# Side-chain choices in a minibinder for myosin-2 essential light chain

The site on this insect (Endopterygota) myosin-2 essential light chain posed a mixed chemical problem. Its helices presented leucines and phenylalanines to be covered, interspersed with charged side chains and backbone groups able to form hydrogen bonds.

Target sequence: MSVIILLFLFLQAAYTEDQLAEFQEAFNLFDNRGDGKIQLGQVGECLRALGQNPTESDVKKCTHQLKPDERISFEVFLPIYQAISKARSGDTADDFIEGLRHFDKDASGYISSAELRHLLTTLGEKLTDEEVEQLLANMEDQQGNINYEEFVRMVMSG

The starting binder had 65 residues and three helices: DDDDDDDEALLTAVAGLLVASLYFDDDGEFVFDVFEEIAEENDDPEEFATEFFIFFLQYYIRKKR

Modelled complex:
């Protein structure tokens, strides 16, 4: 419950206000009771009104934890819309590249090896210094920089 | 530079990774538990987005290797 609200707030920051208004307007067309909710069976139709083309299997996957008679608020609908939109793109590497661009203030295509080591050893499920050294072997140029698109492609190719 | 595209890119990347894991990946429950834990430690959306992004990167590094 609180996790869905956090995800909704996170997604509000990722979309423009005009996009959110468009989503809300389409959602409201399906809200027959005027109570801010739509029926579970209307989710697919609402997604299609917003230009998505989900399969029934995709919709079922995104709604399987909901009770069959549960009505869906916009706060629950928006994460479902994002998941369906993302399923069509399918390239996780692009997401990592876009995220690493946040740290590339000069838009150079490179991140310093020292900064990447710092992030990987101090945040999340921290890697050891040895793990990072092995990971970054042969990725660092003579200036101590790493092409992060090349790095992501290496990680994802496995 | 006061362009918001870099912050939006991080938020969009994390949102995409999270919802894909949540709805379409068998590991979604574990990933979601970690997201909740990080969110409890950080009230600032950018701060927990950064930490979670790095967690996802580390997770894939370990999973693919």
């Amino acid at each position: 419950m609180s996790v869905i609200i956090l995800l909704f707030l996170f997604l509000q920051a990722a979309y423009t206000e005009d996009q959110l208004a468009e989503f809300q307007e389409a959602f409201n067309l399906f809200d027959n009771r005027g109570d801010g909710k739509i029926q579970l069976g209307q989710v697919g139709e609402c997604l299609r009104a917003l230009g998505q083309n989900p399969t029934e299997s995709d919709v079922k996957k995104c709604t399987h934890q909901l009770k069959p008679d549960e009505r869906i608020s916009f706060e629950v609908f928006l994460p479902i819309y994002q998941a369906i939109s993302k399923a069509r793109s399918g390239d996780t590497a692009d997401d990592f590249i876009e995220g690493l661009r946040h740290f590339d203030k000069d838009a150079s295509g490179y991140i310093s090896s020292a900064e990447l080591r710092h992030l990987l050893t101090t945040l999340g499920e921290k890697l050891t210094d040895e793990e990072v050294e092995q990971l970054l072997a042969n990725m660092e140029d003579q200036q101590g920089n790493i092409n992060y698109e090349e790095f992501v492609r290496m990680v994802m190719s496995g | 530079d006061d362009d918001d595209d870099d912050d939006e890119a991080l938020l969009t990347a994390v949102a995409g990774l999270l919802v894909a894991s949540l709805y379409f990946d068998d590991d979604g429950e574990f990933v979601f538990d970690v997201f909740e834990e990080i969110a409890e430690e950080n009230d600032d959306p950018e701060e927990f987005a950064t930490e979670f992004f790095i967690f996802f990167l580390q997770y894939y590094i370990r999973k693919k290797r």

All structures and outcomes were computed, with effects judged by comparing predicted interfaces, and nothing was measured. Each variant was made from the best design at that point, called the parent sequence, and its substitutions were carried forward only where stated.

## Y60E

Given Y60E, the model expected essentially unaltered binding. In binder helix 3, Tyr60 had rested against target Thr92, Phe96 and Met156. Glutamate lost Thr92 but kept the others, suggesting that the aromatic ring was dispensable.

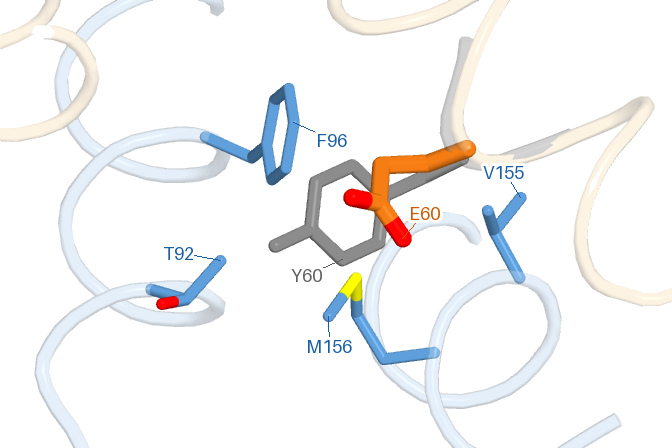
Y60E beside target Thr92, Phe96, Val155 and Met156, with the old side chain gray, the new one orange and target residues blue. Only one of the repeated predictions is pictured each time, with dashes for its possible hydrogen bonds; the discussion ignores those that don't recur across predictions.

## L11K and A49V

With L11K and A49V, binding was expected to stay level with the parent sequence. In helix 1, lysine preserved the leucine's contacts with target Phe10 and Ala13, plausibly through its hydrocarbon stem. In helix 3, valine met target Phe10 just as alanine had.

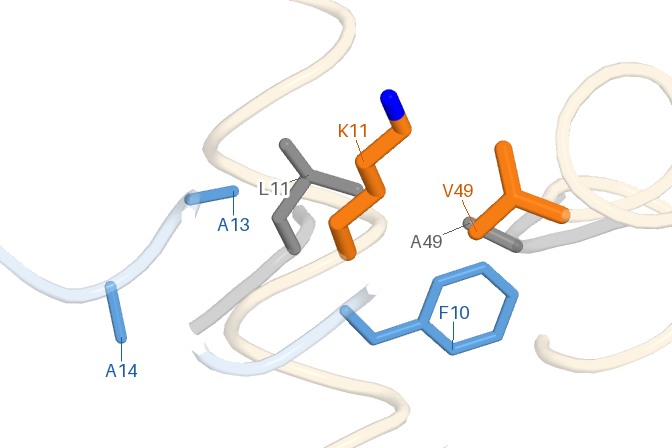
L11K and A49V with target Phe10, Ala13 and Ala14.

## L22F and E36D

The variant carrying L22F and E36D was predicted to perform on a par with the parent sequence. Leu22 in helix 1 had only grazed target Leu7, whereas phenylalanine lay against target Gln65. The shorter acid at position 36, in helix 2, still reached target Val3.

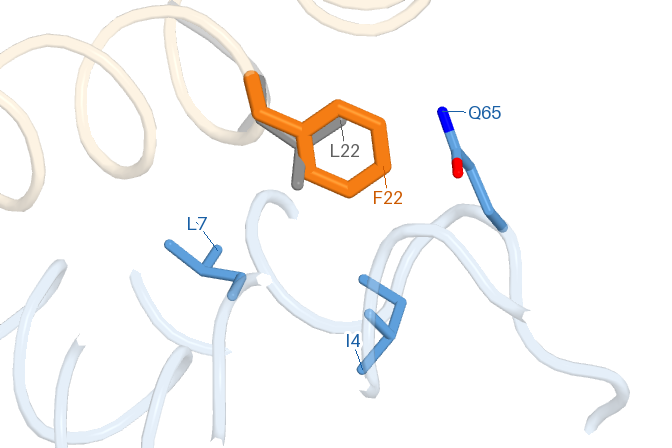
L22F with target Ile4, Leu7 and Gln65.

## I54D and L57W

I54D and L57W together brought a steep decline in predicted binding. In helix 3, Ile54 had contacted target Leu119, Leu120 and Leu123, while Leu57 had met target Phe96, Leu120 and Phe151. The variant could not be placed reliably on the target. Burying a carboxylate among leucines is costly, and tryptophan may have been too bulky, but the two effects were not separated.

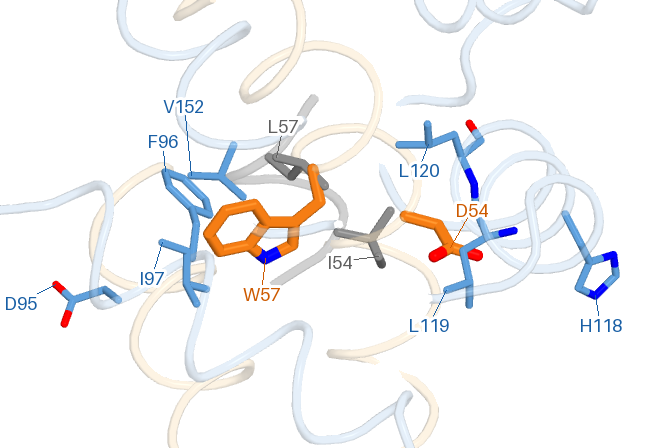
I54D and L57W laid onto the parent sequence's pose, near target Phe96, Leu119 and Leu120.

## T12E and E51Q

Compared with the parent sequence, T12E with E51Q was computed to be about equivalent. Glu12 in helix 1 settled against target Ala14, which threonine had scarcely reached. Gln51 in helix 3 kept the glutamate's hydrogen bond to the target Gly124 backbone and added contact with target Leu123, so that bond apparently needed no charge.

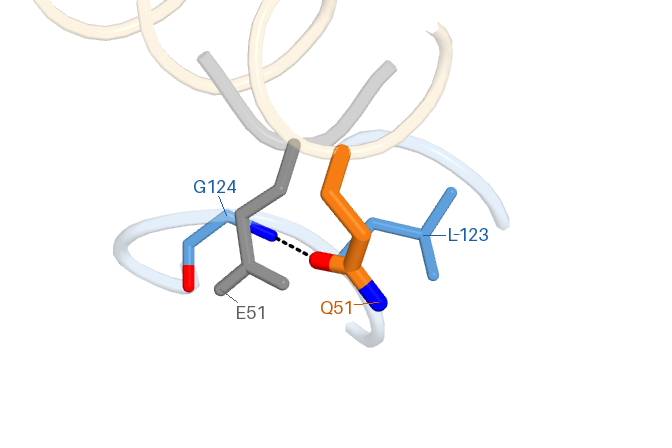
E51Q with target Leu123 and Gly124.

## L11M and Y60Q

Given L11M and Y60Q, predicted binding was much the same. Methionine retained target Phe10 but let go of Ala13. Glutamine, like glutamate earlier, gave up target Thr92 while keeping Phe96 and Met156. Both positions seemed to accept a long, flexible side chain.

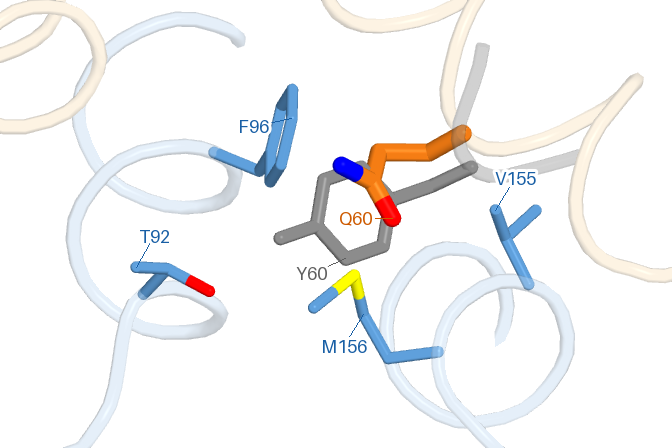
Y60Q with target Thr92, Phe96, Val155 and Met156.

## L17H

Once L17H was introduced, binding was expected to fall far below that of the parent sequence. Leu17 in helix 1 had lain against target Asp95 and Phe96, and with histidine no dependable binding arrangement emerged. The rigid, polar imidazole probably could not replace an aliphatic side chain against the Phe96 ring.

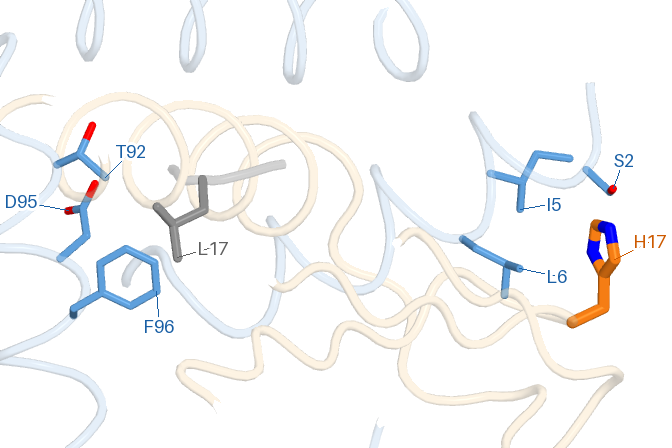
L17H laid onto the parent sequence's pose, near target Thr92, Asp95 and Phe96.

## A20Q and F52M

The variant with A20Q and F52M was predicted to outperform the parent sequence, and both substitutions were kept. Neither Ala20 in helix 1 nor Phe52 in helix 3 had touched the target consistently. Afterwards, Gln20 only brushed target Thr92, Met52 still had no stable partner, and binder Ala15 lost target Leu11. These contacts did not explain the gain.

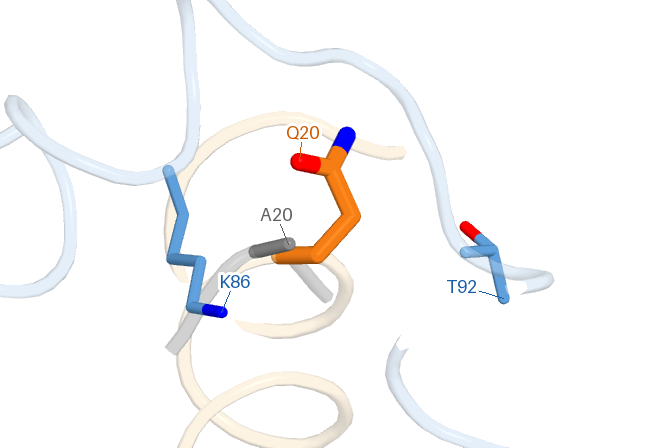
A20Q with target Lys86 and Thr92.

## V19L

V19L made no appreciable change to predicted binding. Val19 in helix 1 had contacted target Leu7, Gln82 and Ala83, and leucine extended this to Leu11 and Pro79. There appeared to be room for a larger aliphatic group, though little reward for it.

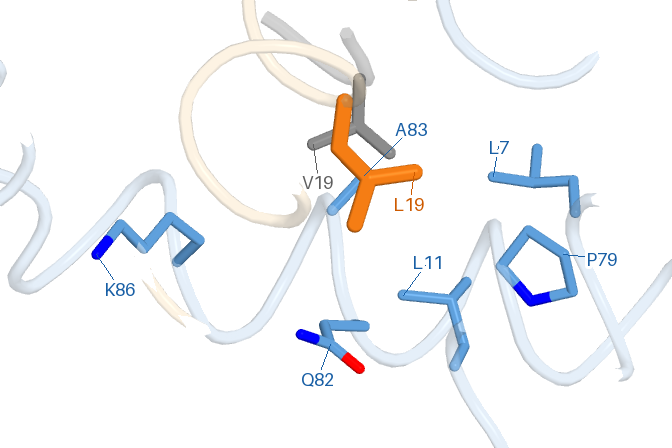
V19L with target Leu7, Leu11, Pro79, Gln82, Ala83 and Lys86.

## L22M and F32I

Relative to the parent sequence, L22M with F32I gave similar modelled binding. Methionine made fuller contact with target Leu7 than leucine had, while isoleucine in helix 2 covered target Val3 as phenylalanine had. Both preserved the nonpolar character facing the target's N-terminal helix.

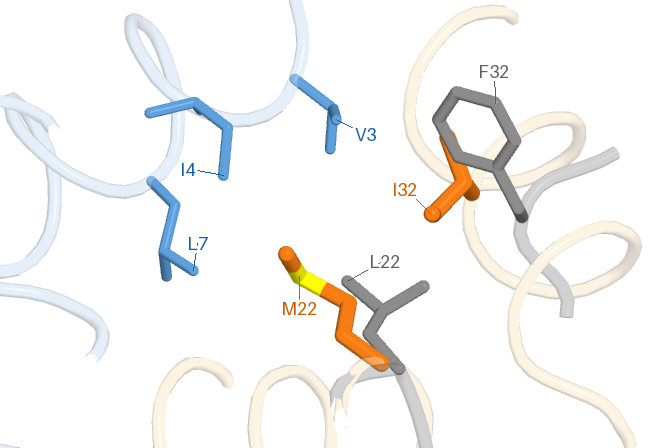
L22M and F32I with target Val3, Ile4 and Leu7.

## Y60E in the Gln20/Met52 background

Given Y60E in this newer background, the model again expected unaltered binding. Glutamate traded the tyrosine's contact with target Thr92 for Val155, while staying against Phe96 and Met156.

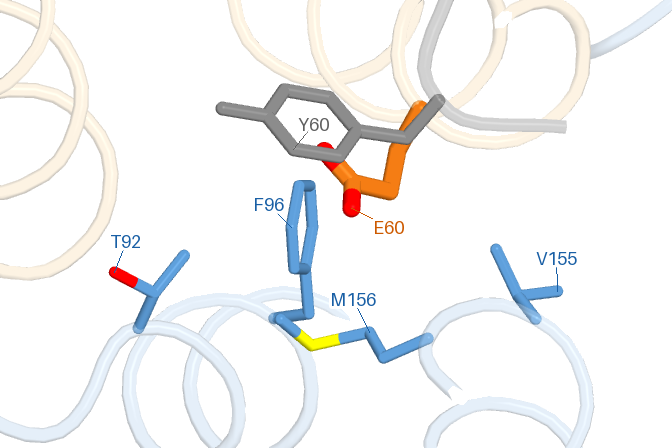
Y60E with target Thr92, Phe96, Val155 and Met156.

## A15Q

With A15Q, binding was expected to increase over the parent sequence, and the substitution was carried forward. Ala15 in helix 1 had touched only target Phe10. Glutamine also reached target Leu11 and Ala14 and hydrogen-bonded to the Phe10 backbone. The gain plausibly came from a side chain long enough to cover nonpolar surface and present an amide to the main chain, although neighbouring contacts shifted too.

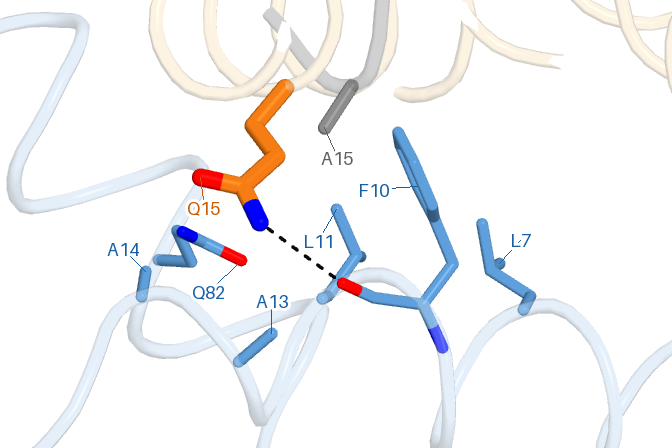
A15Q with target Phe10, Leu11 and Ala14.

## F24Y and Q58S

The variant combining F24Y and Q58S was predicted to match the parent sequence. In helix 1, tyrosine lost target Asp58, kept Lys61, Cys62, Ala83 and Ala87, and added a hydrogen bond to the Ala83 backbone. In helix 3, Gln58 had bonded to the backbone of target Leu120, Leu123 and Glu125, of which the shorter serine retained only Glu125. Binder Glu51 also lost its bond to target Gly124. Gains and losses may have offset each other.

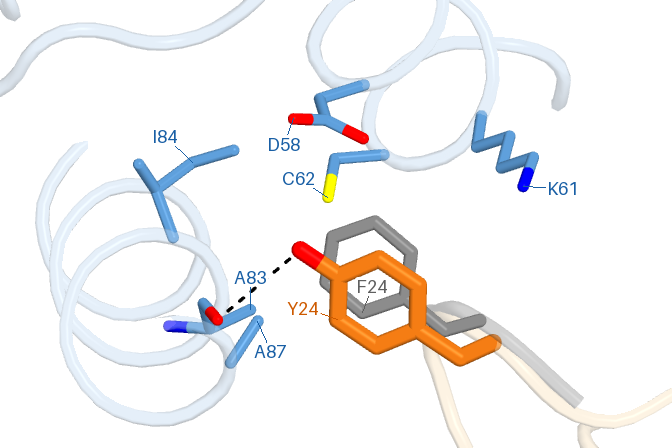
F24Y with target Asp58, Lys61, Cys62, Ala83, Ile84 and Ala87.

## G16N and K64N

G16N and K64N together improved predicted binding, and both entered the parent sequence. Gly16 in helix 1 had hardly touched target Lys86 and Asp95, whereas asparagine lay against both and hydrogen-bonded to Asp95. At the end of helix 3, Lys64 had skimmed target Val155 and Gly158, while asparagine bonded to the Val155 backbone.

Elsewhere, binder Glu46 gained a hydrogen bond to target His102, and binder Arg65 a salt bridge with target Glu131. Short amides seemed to suit these polar surroundings, but neither substitution could be credited alone.

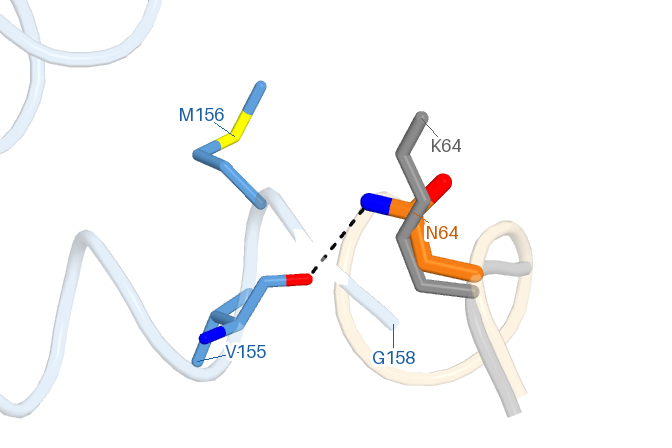
K64N with target Val155, Met156 and Gly158.

## T50I and Y60E

Set against the parent sequence, T50I with Y60E was computed to be about equal. Isoleucine in helix 3 met target Phe103 as threonine had, so the added hydrophobicity brought no evident benefit. Glu60 once more exchanged target Thr92 for Val155.

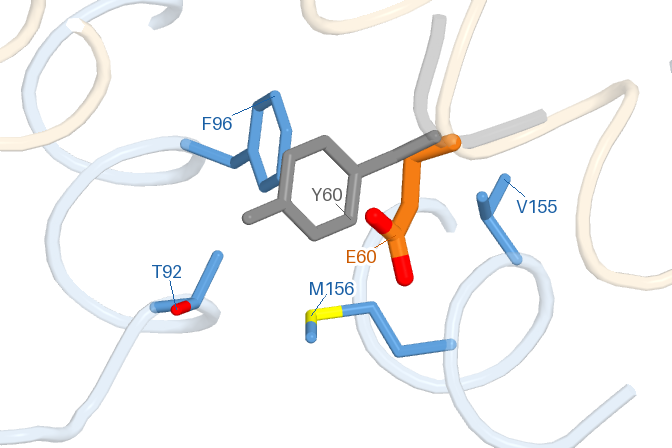
Y60E with target Thr92, Phe96, Val155 and Met156.

## V34F and E51W

Given V34F and E51W, the model expected greatly diminished binding. Val34 in helix 2 had grazed target Glu125, and phenylalanine found no consistent partner. Trp51 lay against target Leu123 and Gly124 without the glutamate's backbone hydrogen bond, while binder Phe35 lost target Val3 and Leu6. That bond had also vanished in the F24Y/Q58S variant without a net penalty, so disruption by one or both bulky rings seemed the likelier cause.

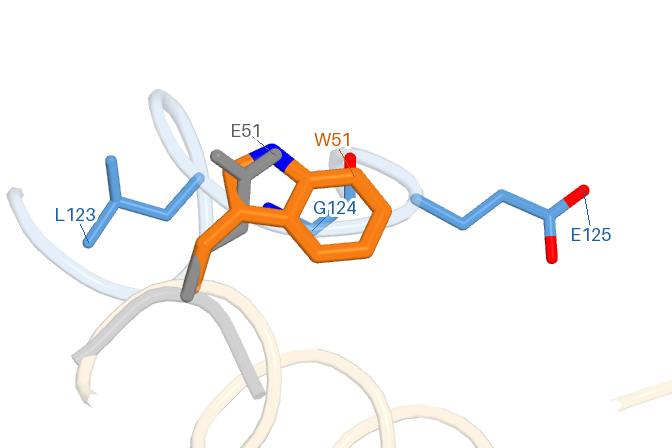
E51W with target Leu123, Gly124 and Glu125.

## L17K and F32L

Once L17K and F32L were introduced, binding was expected to decrease relative to the parent sequence. Lysine touched target Thr92 and formed a salt bridge with Asp95, but abandoned the leucine's contact with Phe96. Leu32 kept target Val3 and lost Ile4. The earlier L17H result and the tolerated F32I variant made position 17 the stronger suspect, though it was not isolated here.

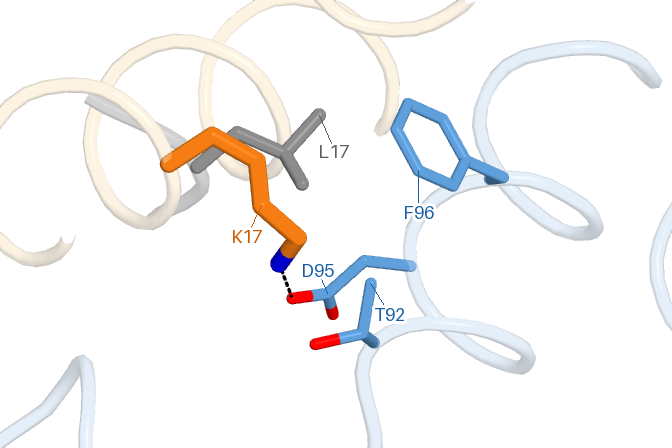
L17K with target Thr92, Asp95 and Phe96.

## The resulting design and what the target wants

The best design carried A15Q, G16N, A20Q, F52M and K64N. It had a confidently modelled interface and was predicted to bind far better than the starting binder.

Final sequence: DDDDDDDEALLTAVQNLLVQSLYFDDDGEFVFDVFEEIAEENDDPEEFATEMFIFFLQYYIRKNR

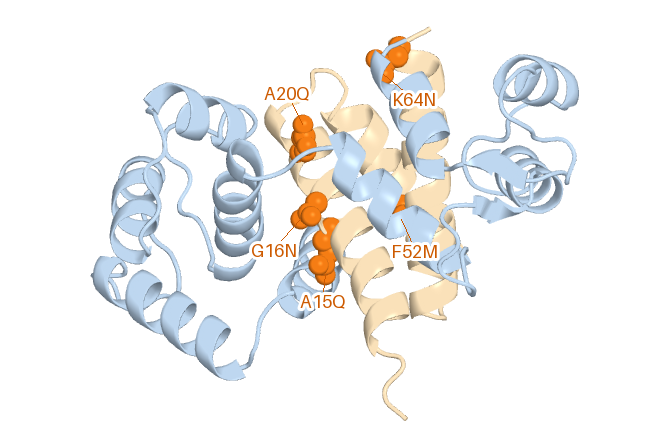
The whole final complex, with the target pale blue, the binder pale orange and side chains that differ from the start as orange spheres.

The predictions favored a nonpolar centre, with binder Leu17 against target Phe96, and binder Ile54 and Leu57, tested only together, against the patch around target Leu120. Binder Phe53 and Phe56 also met target Phe96, while binder Val14, Leu18, Phe35 and Phe48 covered the target's N-terminal helix, but none of these was varied.

Around that centre, the predictions favored neutral amides within reach of a hydrogen-bond partner. The clearest case was binder Gln15 at the target Phe10 backbone, followed jointly by binder Asn16 at target Asp95 and binder Asn64 at the target Val155 backbone. Gln20 and Met52 were favored as a pair for reasons that remained unclear. Binder positions 11, 19, 22 and 60 accepted the alternatives tried without a predicted gain.

The predictions argued against polar or charged residues at binder position 17, even with a salt bridge on offer, against aspartate at 54 combined with tryptophan at 57, and against bulky aromatics at 34 and 51 together.